Biochemist: The design is a nanobody against an AB hydrolase-1 domain-containing protein from leotiomyceta.

Target sequence: MGPKCWSRLSAELDRAGYSSVAPALPSSGSTPPTPDWSKDVETIHKTVSDLVQENDVVVVMHSFSGMTGGTSLEGLDKQTCLSKGLKGGVIRLVYIVAFLVPEGFQHSPQGTRDNMIGEMKTDLKANVIPVRPEDVKDMFYQDVDDETVAELRKDLRPQSFASFWSITNHAAWRYIPTTYVLCLEDKPLSTATTVAAARYLIETAKASGRHKIDNVIECGAGHSPFISKPQWTAETLISEARRHD

Starting nanobody: QVQLQESGGGLVQPGGSLRLSCAASGFTFSDDYMYWVRQAPEKGLEWVSTIFADGDDTYYKDSVKGRFTVSRDNAKNTLYLQMNSLKPEDAAQYYCAKRLIVEGDFVLILAFAAYRGQGTQVTVSS

Folding the sequences together gives this model.
Amino acid sequence: MGPKCWSRLSAELDRAGYSSVAPALPSSGSTPPTPDWSKDVETIHKTVSDLVQENDVVVVMHSFSGMTGGTSLEGLDKQTCLSKGLKGGVIRLVYIVAFLVPEGFQHSPQGTRDNMIGEMKTDLKANVIPVRPEDVKDMFYQDVDDETVAELRKDLRPQSFASFWSITNHAAWRYIPTTYVLCLEDKPLSTATTVAAARYLIETAKASGRHKIDNVIECGAGHSPFISKPQWTAETLISEARRHD
Amino acid sequence: QVQLQESGGGLVQPGGSLRLSCAASGFTFSDDYMYWVRQAPEKGLEWVSTIFADGDDTYYKDSVKGRFTVSRDNAKNTLYLQMNSLKPEDAAQYYCAKRLIVEGDFVLILAFAAYRGQGTQVTVSS
């Protein structure tokens, strides 16, 4: 995908005074492709660490970033940040078609493409998930109009595949109030992000007794509700931001 | 370094007018959306107005709609808030704030008015 994916949602959030940032993630568009997700984790952690000095923040994770977002936020929950004398903290996580997974999760065993669903093209030799223009609507924008899809094609970035071999070492949803948005019309790109898999992982996390998942929202959207339903998505995020303590 | 400096606050009577200014530096002002927010004593920050990068789209909190006008001069890197028909409930410290940068995908981090200046005090006395 690319940074224009947030444009409609950011505009809606701006109308309510919510600043938003989407840092450039090295696993997306780097040459050469990154060998793991460690630079993504560092980037997310630094961006959030800087903001929580003075601000409460909500972290929205889409698809892949459920893993890196979950791993990158250790020690950034509001309670921990207050104990360190900071004025803010991460007050809510919002997963949108994202990997909600425990510590020690590996999406694909080293060197494999296991758990990718067939529409997700991979090039293991080049270490990329190349995004072909003709695949874009089916992969990311099932319920998005063709004119908008045509504009979003211009912004495509290939993703490092080796990032899917990395292993999670933190599950932020144990410490931070968490909302999951289930997109019922998504065409899944991973066996771990189907609606059935997401429900199973949420219920398994809840059964552990160590979680802060307190809201599951069903959305009649495809992979990208922040594009197809930008006003609804913004209102949902603002409502979820306001309900925390 | 992003720097925002508000000015133009002061004491006015109810029904009076003030024009606030926000001088911006350290970023490409013409590419960014800008906000006005305010904070009354013992209250949290409250959104007042938003203006998009080219100045064509403006949005207002319902209680100020028709009384306040946000504008910008991209050549001068300056944001303005014209406040007319001021009421006692408009008294607050007023801040301008900029939108954070959207350069990536997969993660979006939301914060309310994260980059704001020092503010300028607006006092409305009866």

How does it sit, numbering each chain sequentially?

Structural biologist: Its CDR3 runs alongside the target's strands, making backbone hydrogen bonds to Gly17, Ser19, Val21, Ala22, Val58, Val60 and His62. The binder's hydrophobic stretch from Phe106 to Leu110 packs against the surrounding side chains, while CDR1 and CDR2 meet the target's helical Asp14 and Arg15. Every structure and outcome here is a computed prediction, not a laboratory measurement.

Biochemist: Taking the start as the running best, how does G104M compare in affinity?

Structural biologist: It is predicted to fall far short. The backbone of Gly104, in CDR3, hydrogen-bonds to target Trp6 and Ala22, and with methionine the binder has no reliable placement. This spot probably needs glycine's small size or backbone freedom.

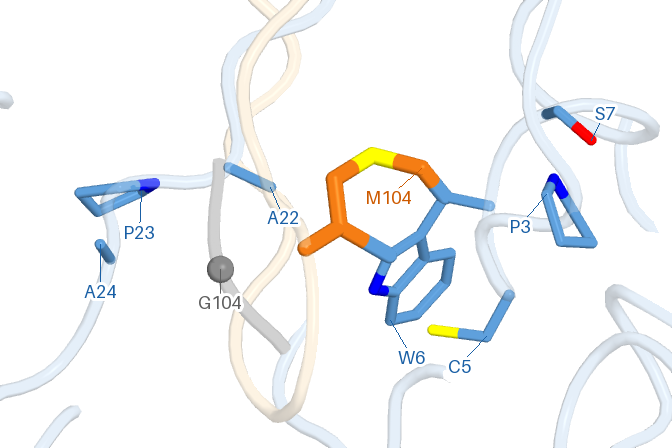
G104M near target Trp6 and Ala22, with the old side chain gray, the new one orange and target residues blue. Each close-up shows one of several predicted models, with close polar atoms joined by dashes; the text counts only contacts that most of the models share.

Biochemist: Would L100F bind less well than the running best?

Structural biologist: No, about as well in the prediction, so the start stays. Leucine and phenylalanine at this CDR3 position both rest against target Ser19, Ser20, Val21 and Leu51. Contacts shift elsewhere, but the larger ring seems to add little.

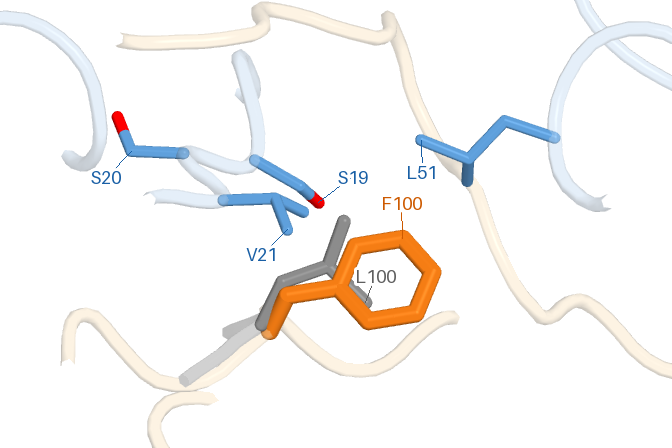
L100F beside target Ser19, Ser20, Val21 and Leu51.

Biochemist: What is your estimate for Y59F/G104D/I109R: does it strengthen, weaken or preserve binding?

Structural biologist: It weakens it greatly, by this prediction, leaving no trustworthy pose. Tyr59 in CDR2, which hydrogen-bonds to target Arg15, loses its hydroxyl. In CDR3, charged residues replace Gly104 and Ile109, whose side chain lies among target Val21, Thr47, Val48 and Val57. Burying charge is probably costly, but the three effects cannot be separated.

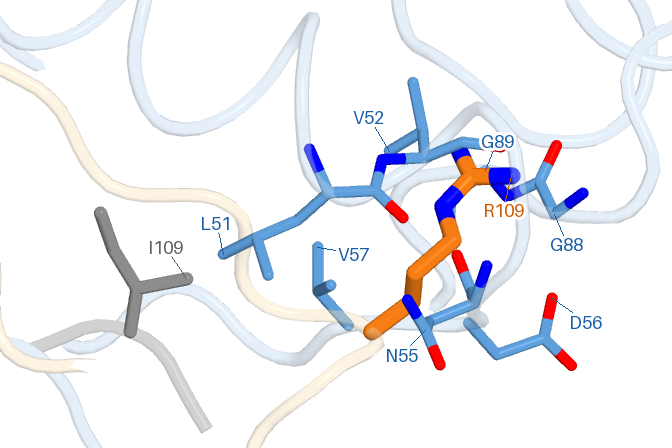
I109R laid onto the earlier design's pose, near target Leu51, Asp56 and Val57.

Biochemist: Does V102G weaken or strengthen binding?

Structural biologist: It strengthens predicted binding, and this variant becomes the running best. Val102 in CDR3 leans on target Trp6 and Ala22, whereas glycine only grazes Val21 and Ala22. Binder Leu108 gains contact with target Ala22, although binder Ile101, Gly104 and Asp105 lose hydrogen bonding. The contacts do not explain the gain; perhaps glycine lets the loop turn with less strain.

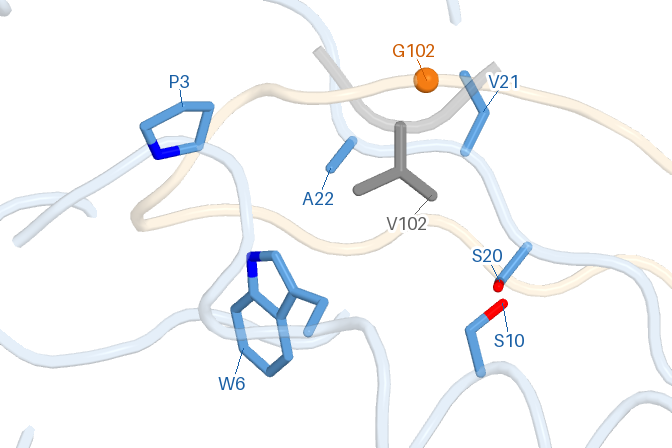
V102G near target Trp6, Val21 and Ala22.

Biochemist: Does Y35N/I109V lose affinity?

Structural biologist: Yes, the predicted loss is large, and the pose becomes uncertain. Tyr35 in CDR1 hydrogen-bonds to target Asp14 and touches Gly17, which asparagine may be too short to do. Valine at binder position 109 may underfill the hydrophobic patch around target Val48 and Val57. Either edit could be responsible.

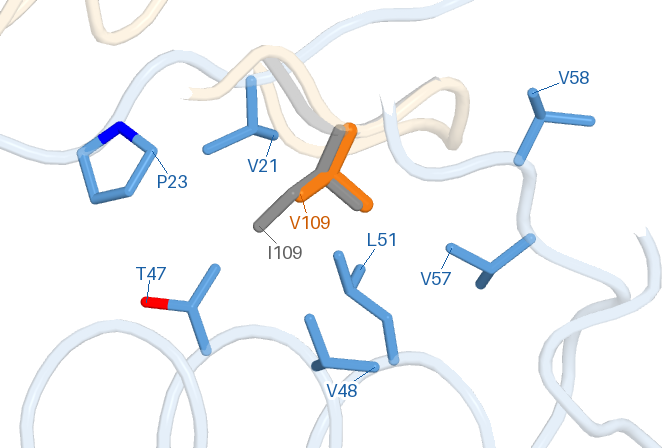
I109V among target Val21, Pro23, Thr47, Val48 and Val57.

Biochemist: How does I101K compare with the running best?

Structural biologist: It matches it closely in predicted affinity and is not kept at this step. Ile101 in CDR3 only brushes target Ser20 and Val21, and lysine just skims Val21, so this side chain seems to matter little.

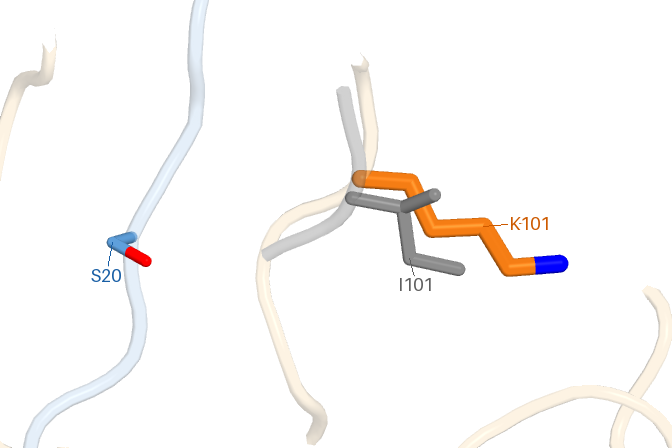
I101K beside target Ser20.

Biochemist: Would Y35H/G102K/A111Y bind less well?

Structural biologist: Yes, far less well as modelled, with no dependable pose. Histidine may not reproduce binder Tyr35's hydrogen bond to target Asp14, and lysine removes glycine's flexibility at 102. Ala111 in CDR3 pairs its backbone with target Ser19, where tyrosine could crowd the strands. No single edit can be blamed.

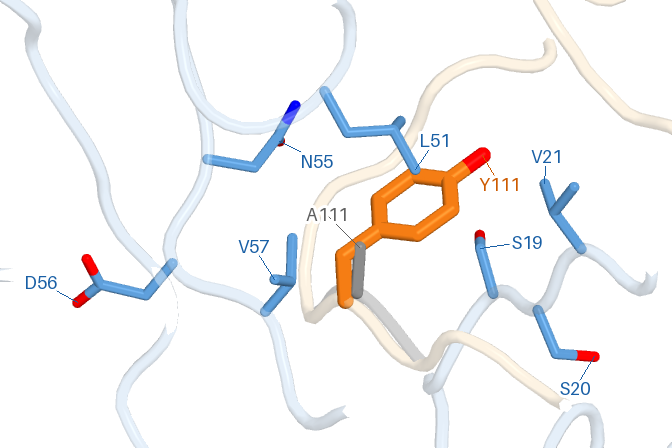
A111Y near target Ser19, Val21, Leu51 and Val57.

Biochemist: Do you expect Y59D to strengthen, weaken or preserve binding?

Structural biologist: To weaken it, by this prediction. Binder Tyr59 lies against target Arg15, and aspartate exchanges that packing for a salt bridge, while binder Glu103 gains contact with target Pro3. A charge pair must pay for shedding water, so tyrosine's broad face may be worth more here.

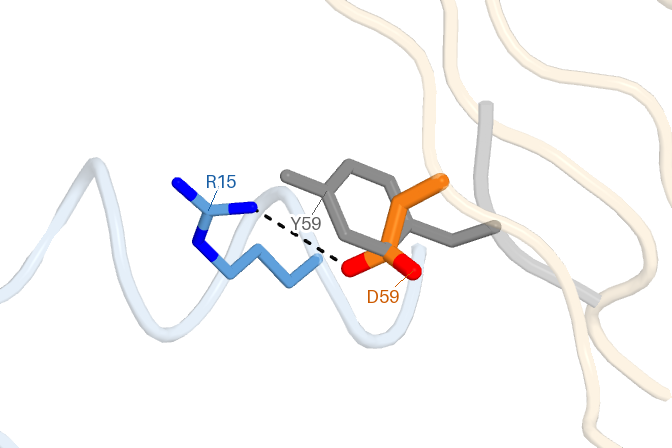
Y59D beside target Arg15.

Biochemist: Does F106N/A113N weaken or strengthen binding?

Structural biologist: It sharply weakens computed binding. Both edits are in CDR3. Asn106 keeps the backbone bonds to target His62 and Ser65 but loses the ring's packing against Phe64 and Gln159. Asn113 loses alanine's backbone bond to target Gly17, and binder Ile109 comes away from target Val57. Both the lost packing and the lost pairing plausibly contribute.

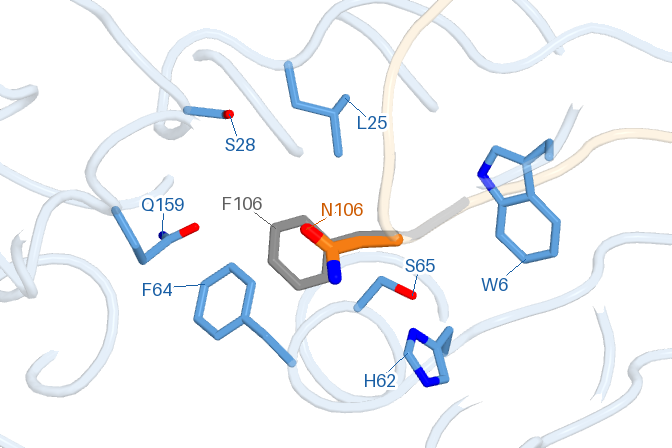
F106N near target His62, Phe64, Ser65 and Gln159.

Biochemist: Does Y35Q/R99N/I109F lose affinity?

Structural biologist: Yes, a great deal is predicted to be lost, and the binder cannot be placed with confidence. Binder Tyr35 and Arg99 hold target Asp14 through a hydrogen bond and a salt bridge, respectively, and both change at once. A rigid ring may also fit poorly where binder Ile109 sits. Each edit's share is unknown.

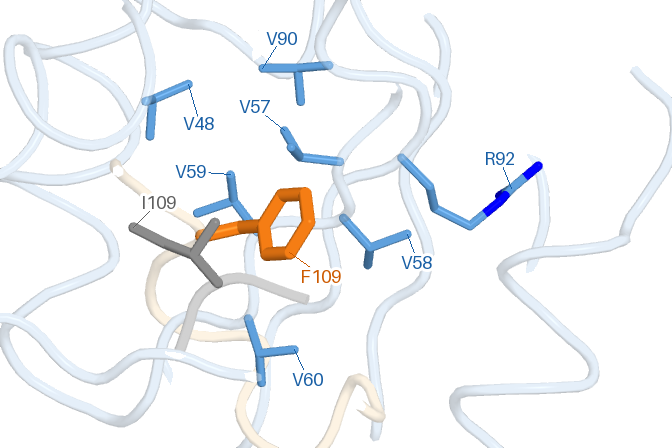
I109F laid onto the earlier design's pose, near target Val48, Val57 and Val59.

Biochemist: How does Y33N/I101K/F112L compare with the running best?

Structural biologist: It outperforms it in predicted affinity, so all three edits carry forward alongside V102G. In CDR1, Asn33 hydrogen-bonds to target Asp14 where tyrosine only packs, and an amide is a natural partner for a carboxylate. In CDR3, Lys101 stays peripheral, and Leu112 keeps phenylalanine's contacts with target Gly17 and Tyr18.

Elsewhere, binder Phe52 now meets target Asp14 and Arg15, and binder Tyr59 hydrogen-bonds to that arginine, though binder Arg99 loses its salt bridge. A better fit against the helix may explain the gain, but no edit earns sole credit.

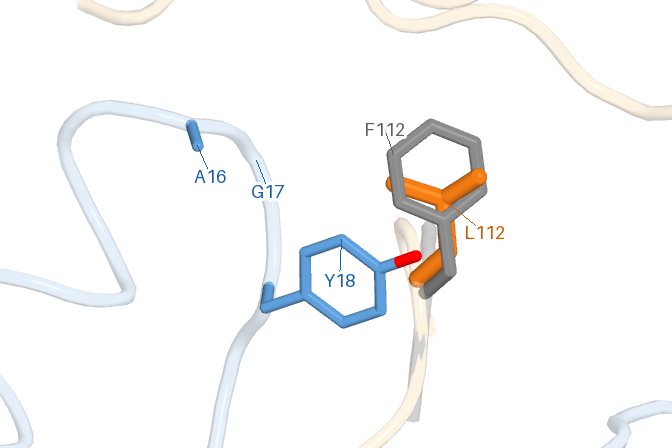
F112L beside target Ala16, Gly17 and Tyr18.

Biochemist: Would L110I bind less well than this running best?

Structural biologist: No, it is expected to bind about as well, and the running best stands. Leu110 in CDR3 contacts target Tyr18, Ser20, Val58 and Leu237, while isoleucine settles against Leu13 and Tyr18. Both keep the backbone bond to Val58, so this looks like an even exchange of hydrophobic packing.

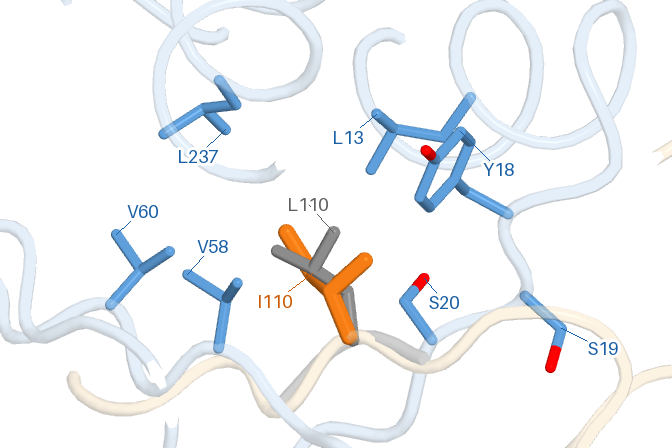
L110I among target Leu13, Tyr18, Val58 and Leu237.

Biochemist: By your estimate, does D105L/I109W strengthen, weaken or preserve binding?

Structural biologist: It severely weakens predicted binding, and no convincing pose emerges. Asp105 in CDR3 sits against target Met1 and Gly2, where leucine offers no polar side chain. Tryptophan may be too bulky for binder Ile109's place among target Pro23, Thr47, Val48 and Val57, though this step isolates neither edit.

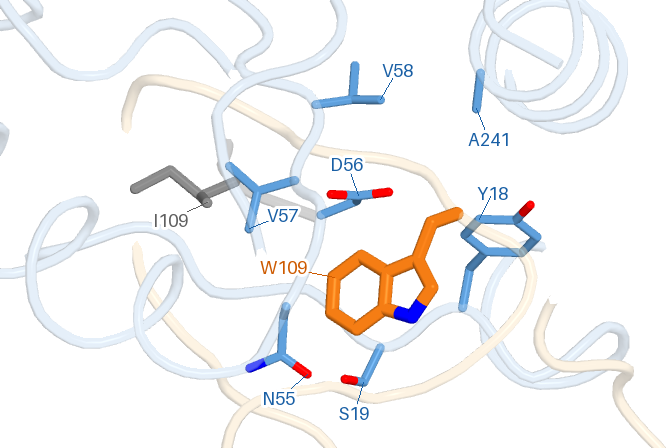
I109W laid onto the earlier design's pose, near target Tyr18, Asp56 and Val58.

Biochemist: Does D105E/L110I weaken or strengthen binding?

Structural biologist: It strengthens modelled binding, and both edits enter the running best. Binder Glu105 still rests on target Met1 and Gly2 but adds hydrogen bonds to Ser28 and the Gly2 backbone. Binder Gly104 regains its bond to target Trp6, and binder Ile110 again meets target Leu13 and Tyr18. Since L110I alone changes little, glutamate's longer reach is the likely source of the gain, though the edits may cooperate.

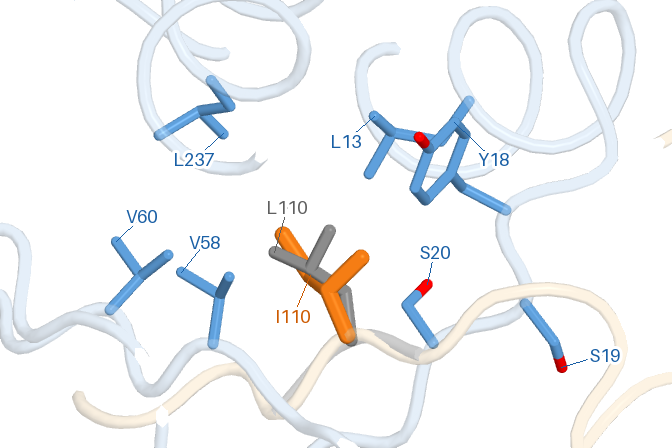
L110I with target Leu13, Tyr18, Ser20 and Val58.

Biochemist: Which design is best overall?

Structural biologist: The one carrying Y33N/I101K/V102G/D105E/L110I/F112L. It is predicted to bind far better than the start, with a confidently modelled interface.

Its sequence: QVQLQESGGGLVQPGGSLRLSCAASGFTFSDDNMYWVRQAPEKGLEWVSTIFADGDDTYYKDSVKGRFTVSRDNAKNTLYLQMNSLKPEDAAQYYCAKRLKGEGEFVLIIALAAYRGQGTQVTVSS

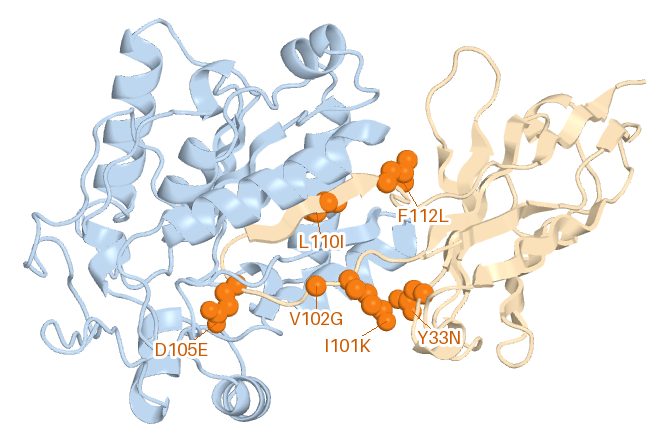
The whole final complex, with the target pale blue, the binder pale orange and side chains that differ from the start as orange spheres.

Biochemist: What does this target want from a binder?

Structural biologist: The predictions favor a CDR3 that pairs its backbone with the target's strands and supplies hydrophobic side chains: Phe106, Leu108 and Ile109, with leucine or isoleucine at 110 and leucine or phenylalanine at 100. They favor glycine at 102 and 104 and glutamate at 105, while 101 tolerates lysine. Against target Asp14 and Arg15, they favor hydrogen bonding and aromatic packing, supplied by binder Asn33, Tyr35, Phe52 and Tyr59.

They argue against bulk at binder position 104 and against trading Tyr59's ring for aspartate's charge. Every variant replacing binder Tyr35, Phe106 or Ile109 also fares far worse, so those look best left alone, although each is changed only together with other edits.